A lysine on a helix near the end of the target offers a binder both a positive tip to pair with and a greasy stem to lean on. The target is a response regulator from Pleurocapsa sp. PCC 7319, possibly just one domain of it, and the binder is a 126-residue nanobody. Nothing here is measured: every structure and binding effect is a computational prediction.

Target sequence: MINSILVVEDNEELQLLYKLVLELAGYQVATVNNEINILDFVEKIRPQLILMDTMMSGINGLQISRKIKENFDNRSLPVLLVSAINGIKDRQLADSKADSIIYKPFNPNDLTSQVKKLISH

Starting nanobody: QVQLVESGGGLVQAGGSLRLSCAVSGRTSDIKEVGWFRQAPGKEREFVATIRWRSGTTLYADSVKGRFTISRDTAKNMVFLQMNSLKIEDTALYYCAVTDMLLLQNPHNPGLYDYWGQGTQVTVSS

Computed backbone of the complex, before any changes:
């Protein structure tokens, strides 16, 4: 089975970029923006990793990550954060329960390498 | 790529102290975290401590908290493990390891570390 990734991003151009990069690396990619109940969507598609942009209109990706992880069934589900903001405090990152974070700008190989490590371990 | 060389292991009596060093060389600009792991004969590799390279934020395994201190010297690309109040159960081959990931939840998972040293033996005698 090809591993599936959920990309949570409300910027359509970035959403397409993430989808293209990950599909070229061999993943199946589902995308969602902030208009859908993200928690319900995670339960529906049961991805193997969530790529979560922290800066979405009206939505705090750190809080969404925390809510996903608070569900016992999702404790082992990797959440990789993507952020344009460098210097999010360690306490905020810890409270999100996310597994790692990548800061923009990044090259596509860094993204796919971290996704591979998180899914495989 | 990155190379790691541990030193400072040896034989020490219970209650004693040792300081381990890890020299990090090569392409070091991508390093995000450095950790110490240990492996006793017949056991699986066990997390000991980690330090975030830039911030200096540390995390310790419960079994060593209060006795061991991890530190780093970013100018010299060195990481250290000060081990005090050593116990017989601390006997192991000690490895340093690096990752280019910020490990927010699973610093204890050796599979997330990219490069490993060869290890330095610590033997604690009664």
């Amino acid at each position: 089975m090809i591993n599936s990734i959920l990309v949570v991003e409300d910027n359509e151009e970035l959403q397409l970029l993430y989808k293209l990069v990950l599909e070229l690396a061999g993943y199946q990619v589902a995308t969602v923006n902030n208009e859908i109940n993200i928690l319900d969507f995670v339960e529906k598609i049961r991805p193997q990793l969530i790529l979560m942009d922290t800066m979405m209109s009206g939505i705090n990706g750190l809080q969404i990550s925390r809510k996903i992880k608070e569900n016992f069934d999702n404790r082992s589900l990797p959440v990789l954060l993507v952020s344009a903001i460098n210097g999010i405090k360690d306490r905020q990152l810890a409270d999100s329960k996310a597994d790692s974070i990548i800061y923009k700008p990044f090259n596509p190989n860094d993204l796919t390498s971290q996704v591979k490590k998180l899914i495989s371990h | 790529q990155v190379q790691l060389v541990e030193s400072g292991g040896g034989l020490v009596q219970a209650g004693g102290s040792l300081r381990l060093s890890c020299a990090v060389s090569g392409r070091t600009s991508d390093i995000k975290e450095v950790g110490w792991f240990r492996q006793a004969p017949g056991k699986e590799r066990e997390f000991v401590a980690t330090i975030r390279w830039r911030s200096g934020t540390t995390l310790y395994a419960d079994s060593v908290k209060g006795r061991f201190t991890i530190s780093r010297d970013t100018a010299k690309n060195m990481v250290f493990l000060q081990m005090n109040s050593l116990k017989i159960e601390d006997t192991a081959l000690y490895y340093c390891a690096v990752t280019d990931m910020l490990l927010l939840q699973n610093p204890h998972n050796p599979g997330l570390y990219d490069y490993w040293g060869q290890g330095t033996q610590v033997t604690v005698s009664s």

Numbering runs sequentially along each chain, with no antibody scheme. The nanobody's CDR3 loop covers the target's Lys117 and the strand around Ser100, while CDR2 reaches the target's Asp90. Each mutant is built on and compared with the incumbent, the best design so far.

## Tyrosine at 114

First comes Asp114Tyr, predicted to bind more loosely than the starting design. The binder's aspartate forms a salt bridge with target Lys117, whereas tyrosine only rests against it. Binder Asn109 and Gly111 also lose their hydrogen bonds to target His121, and binder Leu112 leaves the lysine. A ring seems a poor trade for the charge.

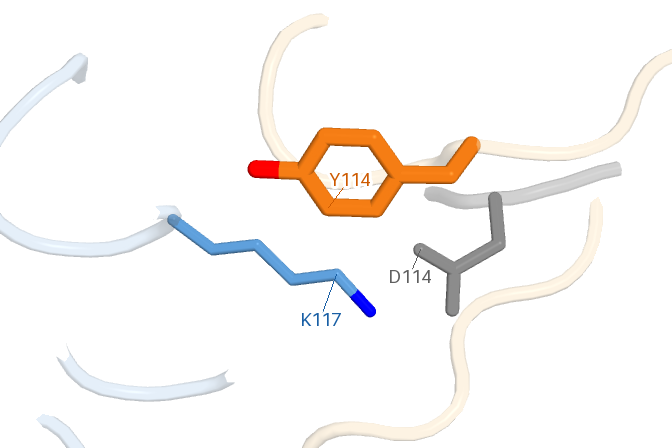
Asp114Tyr beside target Lys117, with the old side chain in gray, the new one in orange and the target in blue. Each close-up shows one of several predicted models, with close polar atoms joined by dashes; only those that persist from model to model count as bonds in the text.

## Positions 52, 104 and 112

Modeled next is Arg52Lys/Leu104Glu/Leu112Ile, which appears to impair binding severely. No reliable pose emerges. In the incumbent, Arg52 pairs with target Asp90, Leu112 lies against target Lys117 and His121, and Leu104 nestles among target Leu93, Ala98, Asp99 and Ser100. Glutamate is the most drastic change, but this mutant cannot assign blame.

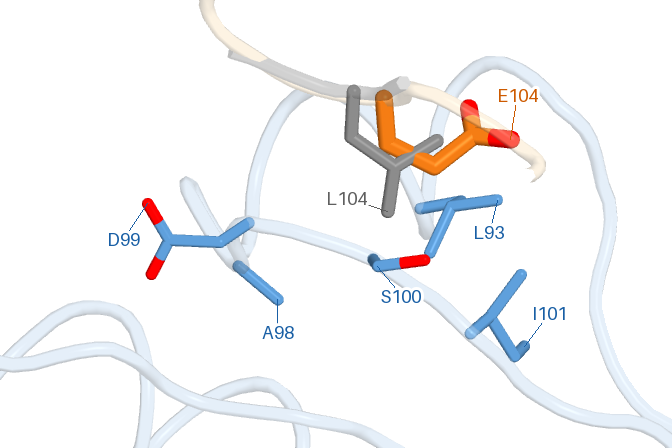
Leu104Glu among target Leu93, Ala98, Asp99, Ser100 and Ile101.

## Positions 55, 102 and 105

In silico, Ser55Gly/Leu102Asp/Gln105His should lower affinity sharply, and the nanobody's placement becomes uncertain. Binder Ser55 only grazes target Asp90, but Leu102 sits against target Ile101, and Gln105 hydrogen-bonds to the backbone of target Ala98. A charge beside the greasy isoleucine is one plausible cause.

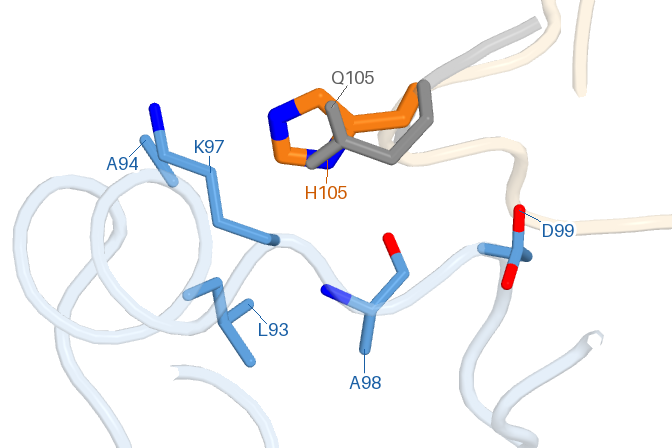
Gln105His near target Leu93, Ala94, Lys97, Ala98 and Asp99.

## Glutamate at 104

As far as predicted binding goes, Leu104Glu alone is highly detrimental, enough to leave the complex without a credible pose. The likely reason is that a carboxylate must shed water to take the leucine's place beside target Leu93 and Ala98, with the negative charge of target Asp99 close by.

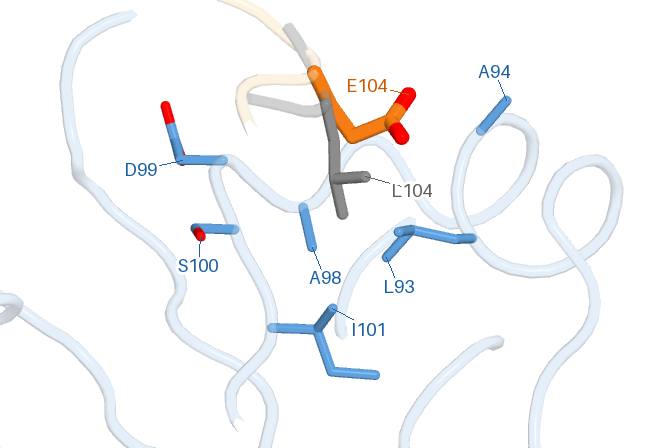
Leu104Glu with target Leu93, Ala94 and the stretch from Ala98 to Ile101.

## Glutamate at 105

The prediction for Gln105Glu is probably looser binding than the incumbent's. The side chain still lies along target Lys97, but its hydrogen bond to the backbone of target Ala98 disappears. An amide can donate a hydrogen to a backbone carbonyl and a carboxylate cannot, which may outweigh any attraction to the lysine.

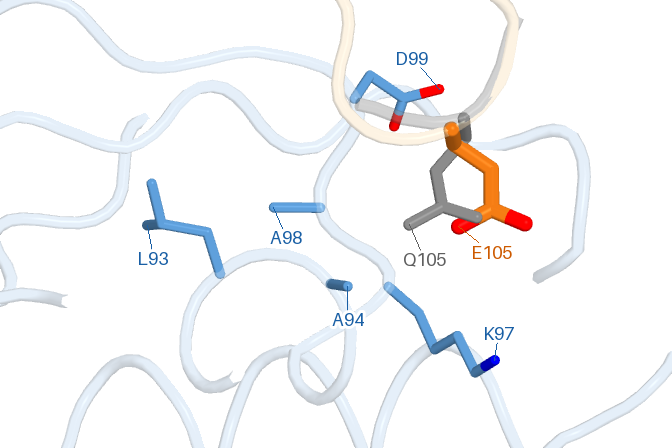
Gln105Glu beside target Lys97, Ala98 and their neighbors.

## Positions 111, 112 and 114

Here the model is of Gly111Tyr/Leu112Glu/Asp114Ser, which appears to weaken binding greatly. There is no dependable structure to inspect. The replacements add bulk where the binder's backbone bonds to target His121, put a charge in a nonpolar contact, and remove an acid paired with target Lys117. Any of these could contribute.

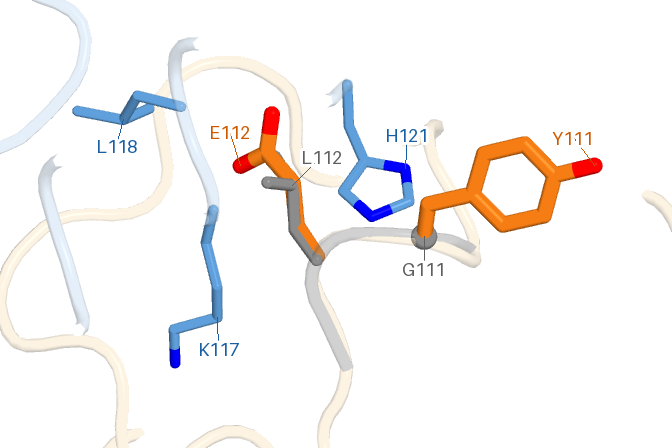
Leu112Glu and Gly111Tyr, laid onto the earlier design's pose, near target Lys117, Leu118 and His121.

## Tyrosine at 101

By computation, Met101Tyr should cut affinity steeply, and no convincing complex forms. The binder's methionine fits against Gln114, Lys117 and Leu118 on the target helix. A slim, flexible chain can probably follow that surface in a way a rigid ring cannot.

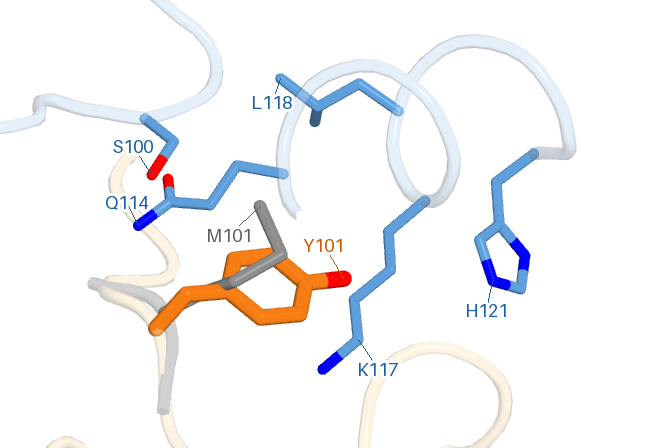
Met101Tyr among target Ser100, Gln114, Lys117, Leu118 and His121.

## Asparagine at 105

For predicted binding, Gln105Asn is beneficial, and this mutant becomes the incumbent. The amide, now a carbon shorter, keeps its contact with target Lys97 and its bond to the Ala98 backbone, and also bonds to the backbone of target Ala94. That fit apparently outweighs binder Leu112 losing touch with target His121.

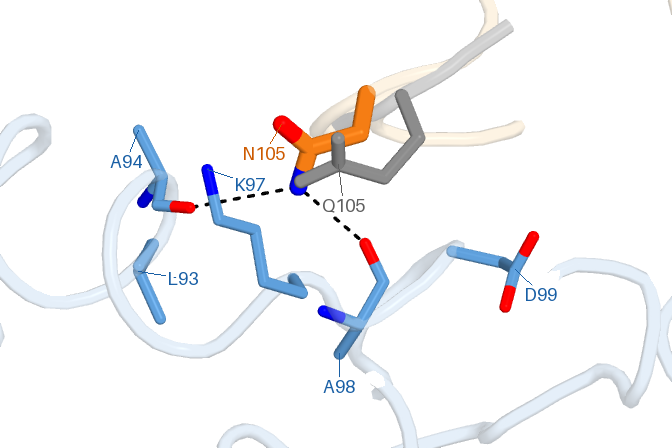
Gln105Asn near target Leu93, Ala94, Lys97, Ala98 and Asp99.

## Isoleucine at 102

Next is Leu102Ile, probably indistinguishable from the incumbent in predicted binding. Either residue hydrogen-bonds through its backbone to target Ser100 and covers target Ile101 and Tyr103. The strand seems indifferent to where the side chain branches, and the incumbent keeps its leucine.

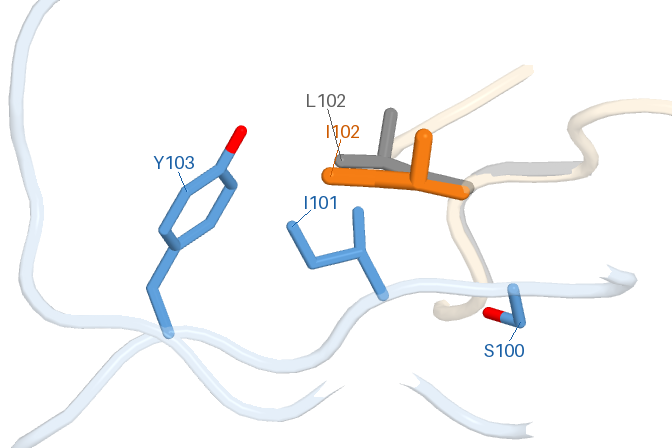
Leu102Ile against target Ser100, Ile101 and Tyr103.

## Positions 52, 54 and 100

When modeled, Arg52Thr/Arg54Leu/Asp100Ile appears to damage binding badly. The salt bridges from binder Arg52 to target Asp90 and from binder Asp100 to target Lys117 vanish, as does binder Thr57's hydrogen bond to Asp90. Position 54 has no stable contact either way. The lost charge pairs are the likely cause, though their shares are unknown.

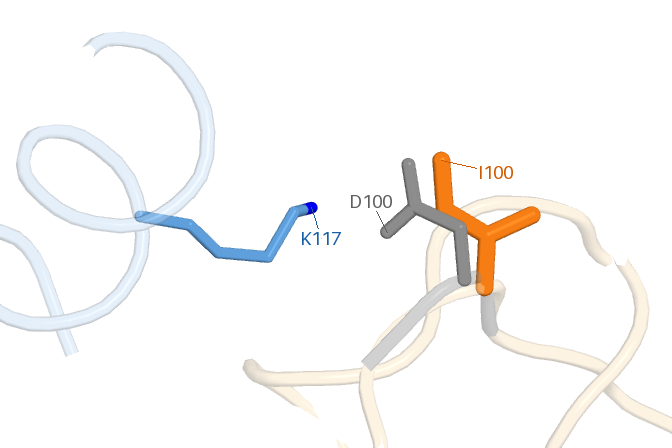
Asp100Ile beside target Lys117.

## Positions 100, 103 and 114

In silico, Asp100Glu/Leu103Arg/Asp114Gly should reduce affinity greatly, and the pose is unresolved. Of the binder acids facing target Lys117, one is lengthened and the other removed, while arginine replaces a leucine that only brushes target Asp99. Disturbed pairing around the lysine is a reasonable guess.

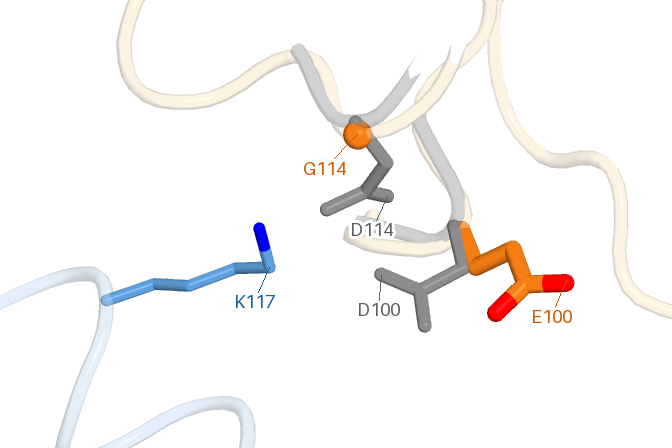
Asp100Glu and Asp114Gly around target Lys117.

## Tryptophan at 101

Where computed binding is concerned, Met101Trp is strongly detrimental. Like tyrosine, it yields no trustworthy pose. This strengthens the inference that the space beside target Gln114, Lys117 and Leu118 is ill suited to aromatic bulk.

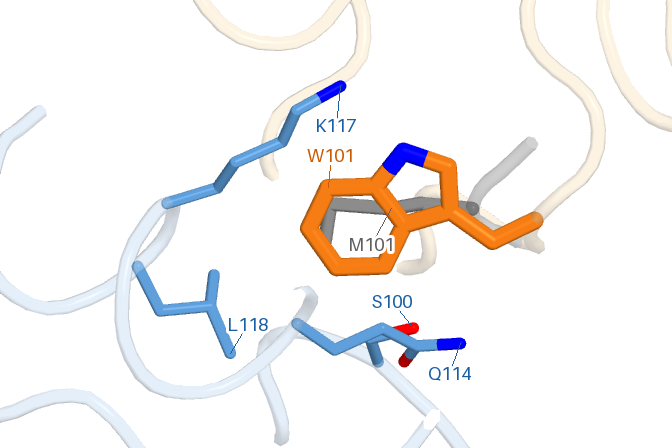
Met101Trp among target Ser100, Gln114, Lys117 and Leu118.

## Threonine at 109

Now take Asn109Thr, expected to bind less tightly than the incumbent. The binder's asparagine hydrogen-bonds to the backbone of target His121, while threonine makes no lasting contact. Its hydroxyl probably lacks the reach.

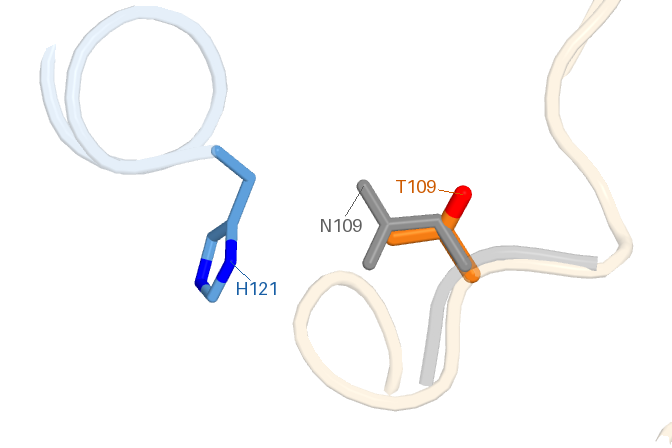
Asn109Thr near target His121.

## Positions 57, 101 and 105

The modeled change is Thr57Ser/Met101Glu/Asn105Gln, and it appears to impair binding heavily, leaving no reliable pose. It trims a hydrogen-bonding partner of target Asp90, puts a charge near target Leu118, and undoes the earlier gain at binder position 105. Glutamate is a natural suspect, but it is not tested alone.

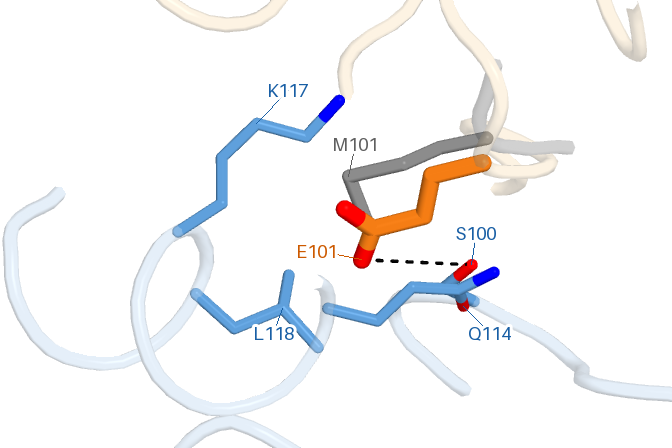
Met101Glu among target Ser100, Gln114, Lys117 and Leu118.

## Positions 52, 105 and 111

Computationally, Arg52Lys/Asn105Val/Gly111Asn should lower affinity by a wide margin. The new lysine keeps the charge but not the salt bridge with target Asp90. Valine touches target Lys97, Ala98 and Asp99 without the amide's hydrogen bonds. Binder Asn111 settles against target His121, while Asn109 loses its bond to that residue's backbone. Added packing seems not to repay the lost polar contacts.

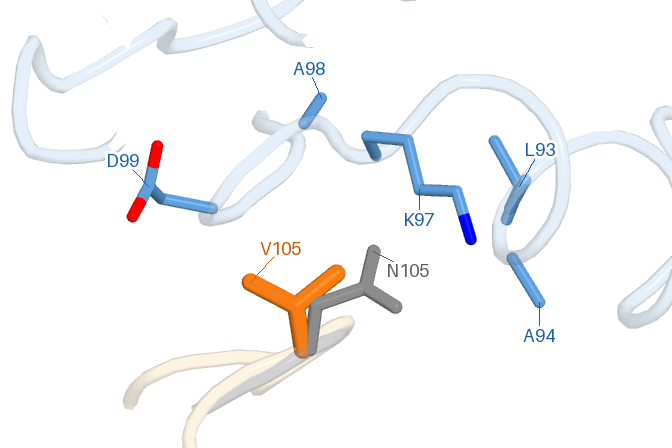
Asn105Val near target Leu93, Ala94, Lys97, Ala98 and Asp99.

## Positions 33, 58 and 102

As far as predicted binding goes, Glu33Gln/Thr58Ala/Leu102Ile is beneficial, and all three replacements join the incumbent. Binder positions 33 and 58 make no persistent target contact before or after, and Ile102, neutral on its own earlier, keeps the leucine's contacts. Binder Thr57 now also leans on target Asp90, but the contacts do not clearly explain the gain.

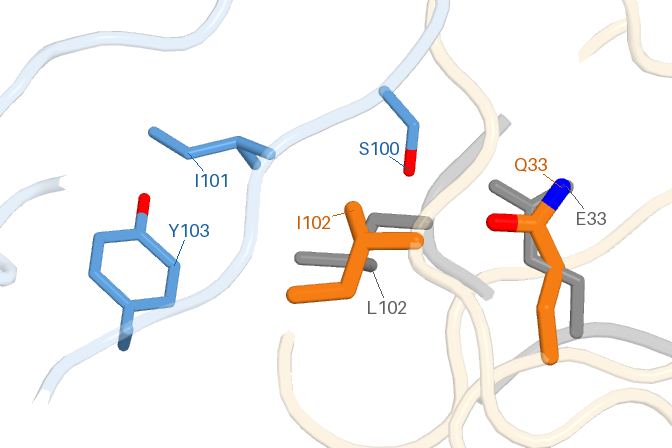
Leu102Ile and Glu33Gln, with target Ser100, Ile101 and Tyr103.

## Positions 102, 106 and 111

The forecast for Ile102Asn/Asn106His/Gly111Lys is much looser binding than the incumbent's. Binder Asn102 adds hydrogen bonds to the backbone of target Ile101 but gives up target Tyr103. Binder His106 only skims target Lys97 and Asp99, where asparagine rests on the latter. Position 111 stays marginal, and binder Asn109 shifts its bond from the backbone of target His121 to the side chain. The lost packing may cost more than the new bonds return.

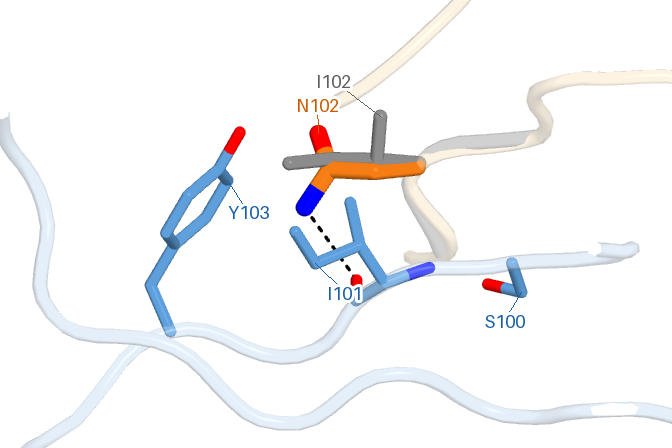
Ile102Asn against target Ser100, Ile101 and Tyr103.

## Positions 31, 106 and 110

In the model, Ile31Val/Asn106Ser/Pro110Val appears to enhance binding, and it becomes the incumbent. Binder Ser106 stays against target Asp99 and adds a hydrogen bond to its backbone, although the side chain of binder Asn105 lets go of target Ala98. Binder positions 31 and 110 have no stable target contact. Serine is the visible candidate, but the valines could matter through loop shape.

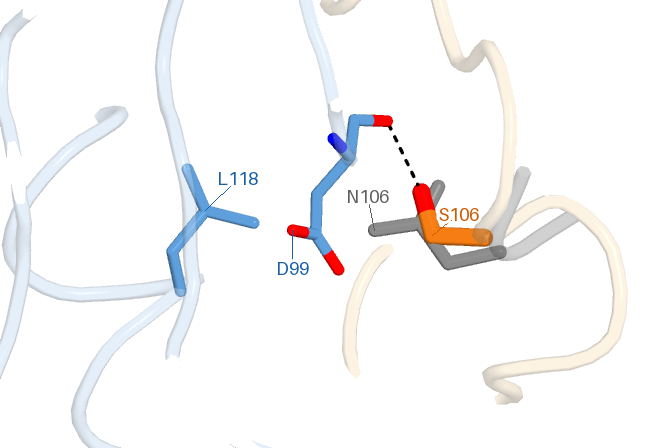
Asn106Ser with target Asp99 and Leu118.

## What this target wants

That mutant is the best overall, with far better predicted binding than the start. It carries Ile31Val/Glu33Gln/Thr58Ala/Leu102Ile/Gln105Asn/Asn106Ser/Pro110Val.

Final nanobody: QVQLVESGGGLVQAGGSLRLSCAVSGRTSDVKQVGWFRQAPGKEREFVATIRWRSGTALYADSVKGRFTISRDTAKNMVFLQMNSLKIEDTALYYCAVTDMILLNSPHNVGLYDYWGQGTQVTVSS

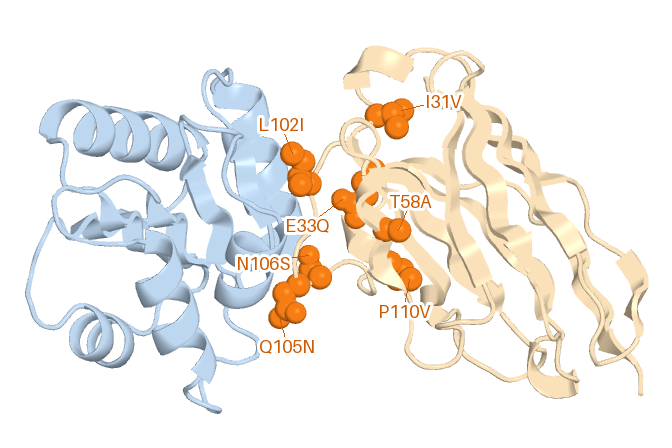
The final complex, with the target in pale blue, the binder in pale orange and side chains that differ from the start as orange spheres.

The predictions favor a nonpolar center in CDR3: flexible Met101 against the target helix, leucine or isoleucine at 102 over target Ile101 and Tyr103, and Leu104 beside target Leu93 and Ala98. Around it they favor matched charges, with binder Asp100 and Asp114 at target Lys117, and binder Arg52, accompanied by Thr57, at target Asp90. Binder Leu112 adds nonpolar cover over target Lys117 and Leu118.

Along the target's loops, the preference is for compact polar residues that can bond to backbone: Asn105 by target Lys97 and Ala98, Ser106 at target Asp99, and Asn109 at target His121.

The clearest things to avoid in the binder are aromatic rings at 101 and glutamate at 104, followed by glutamate at 105, threonine at 109 and tyrosine at 114. With less certainty, since they come only in combinations, the predictions also disfavor polar residues at 102, glutamate at 101 or 112, and replacing Arg52 or Asp100.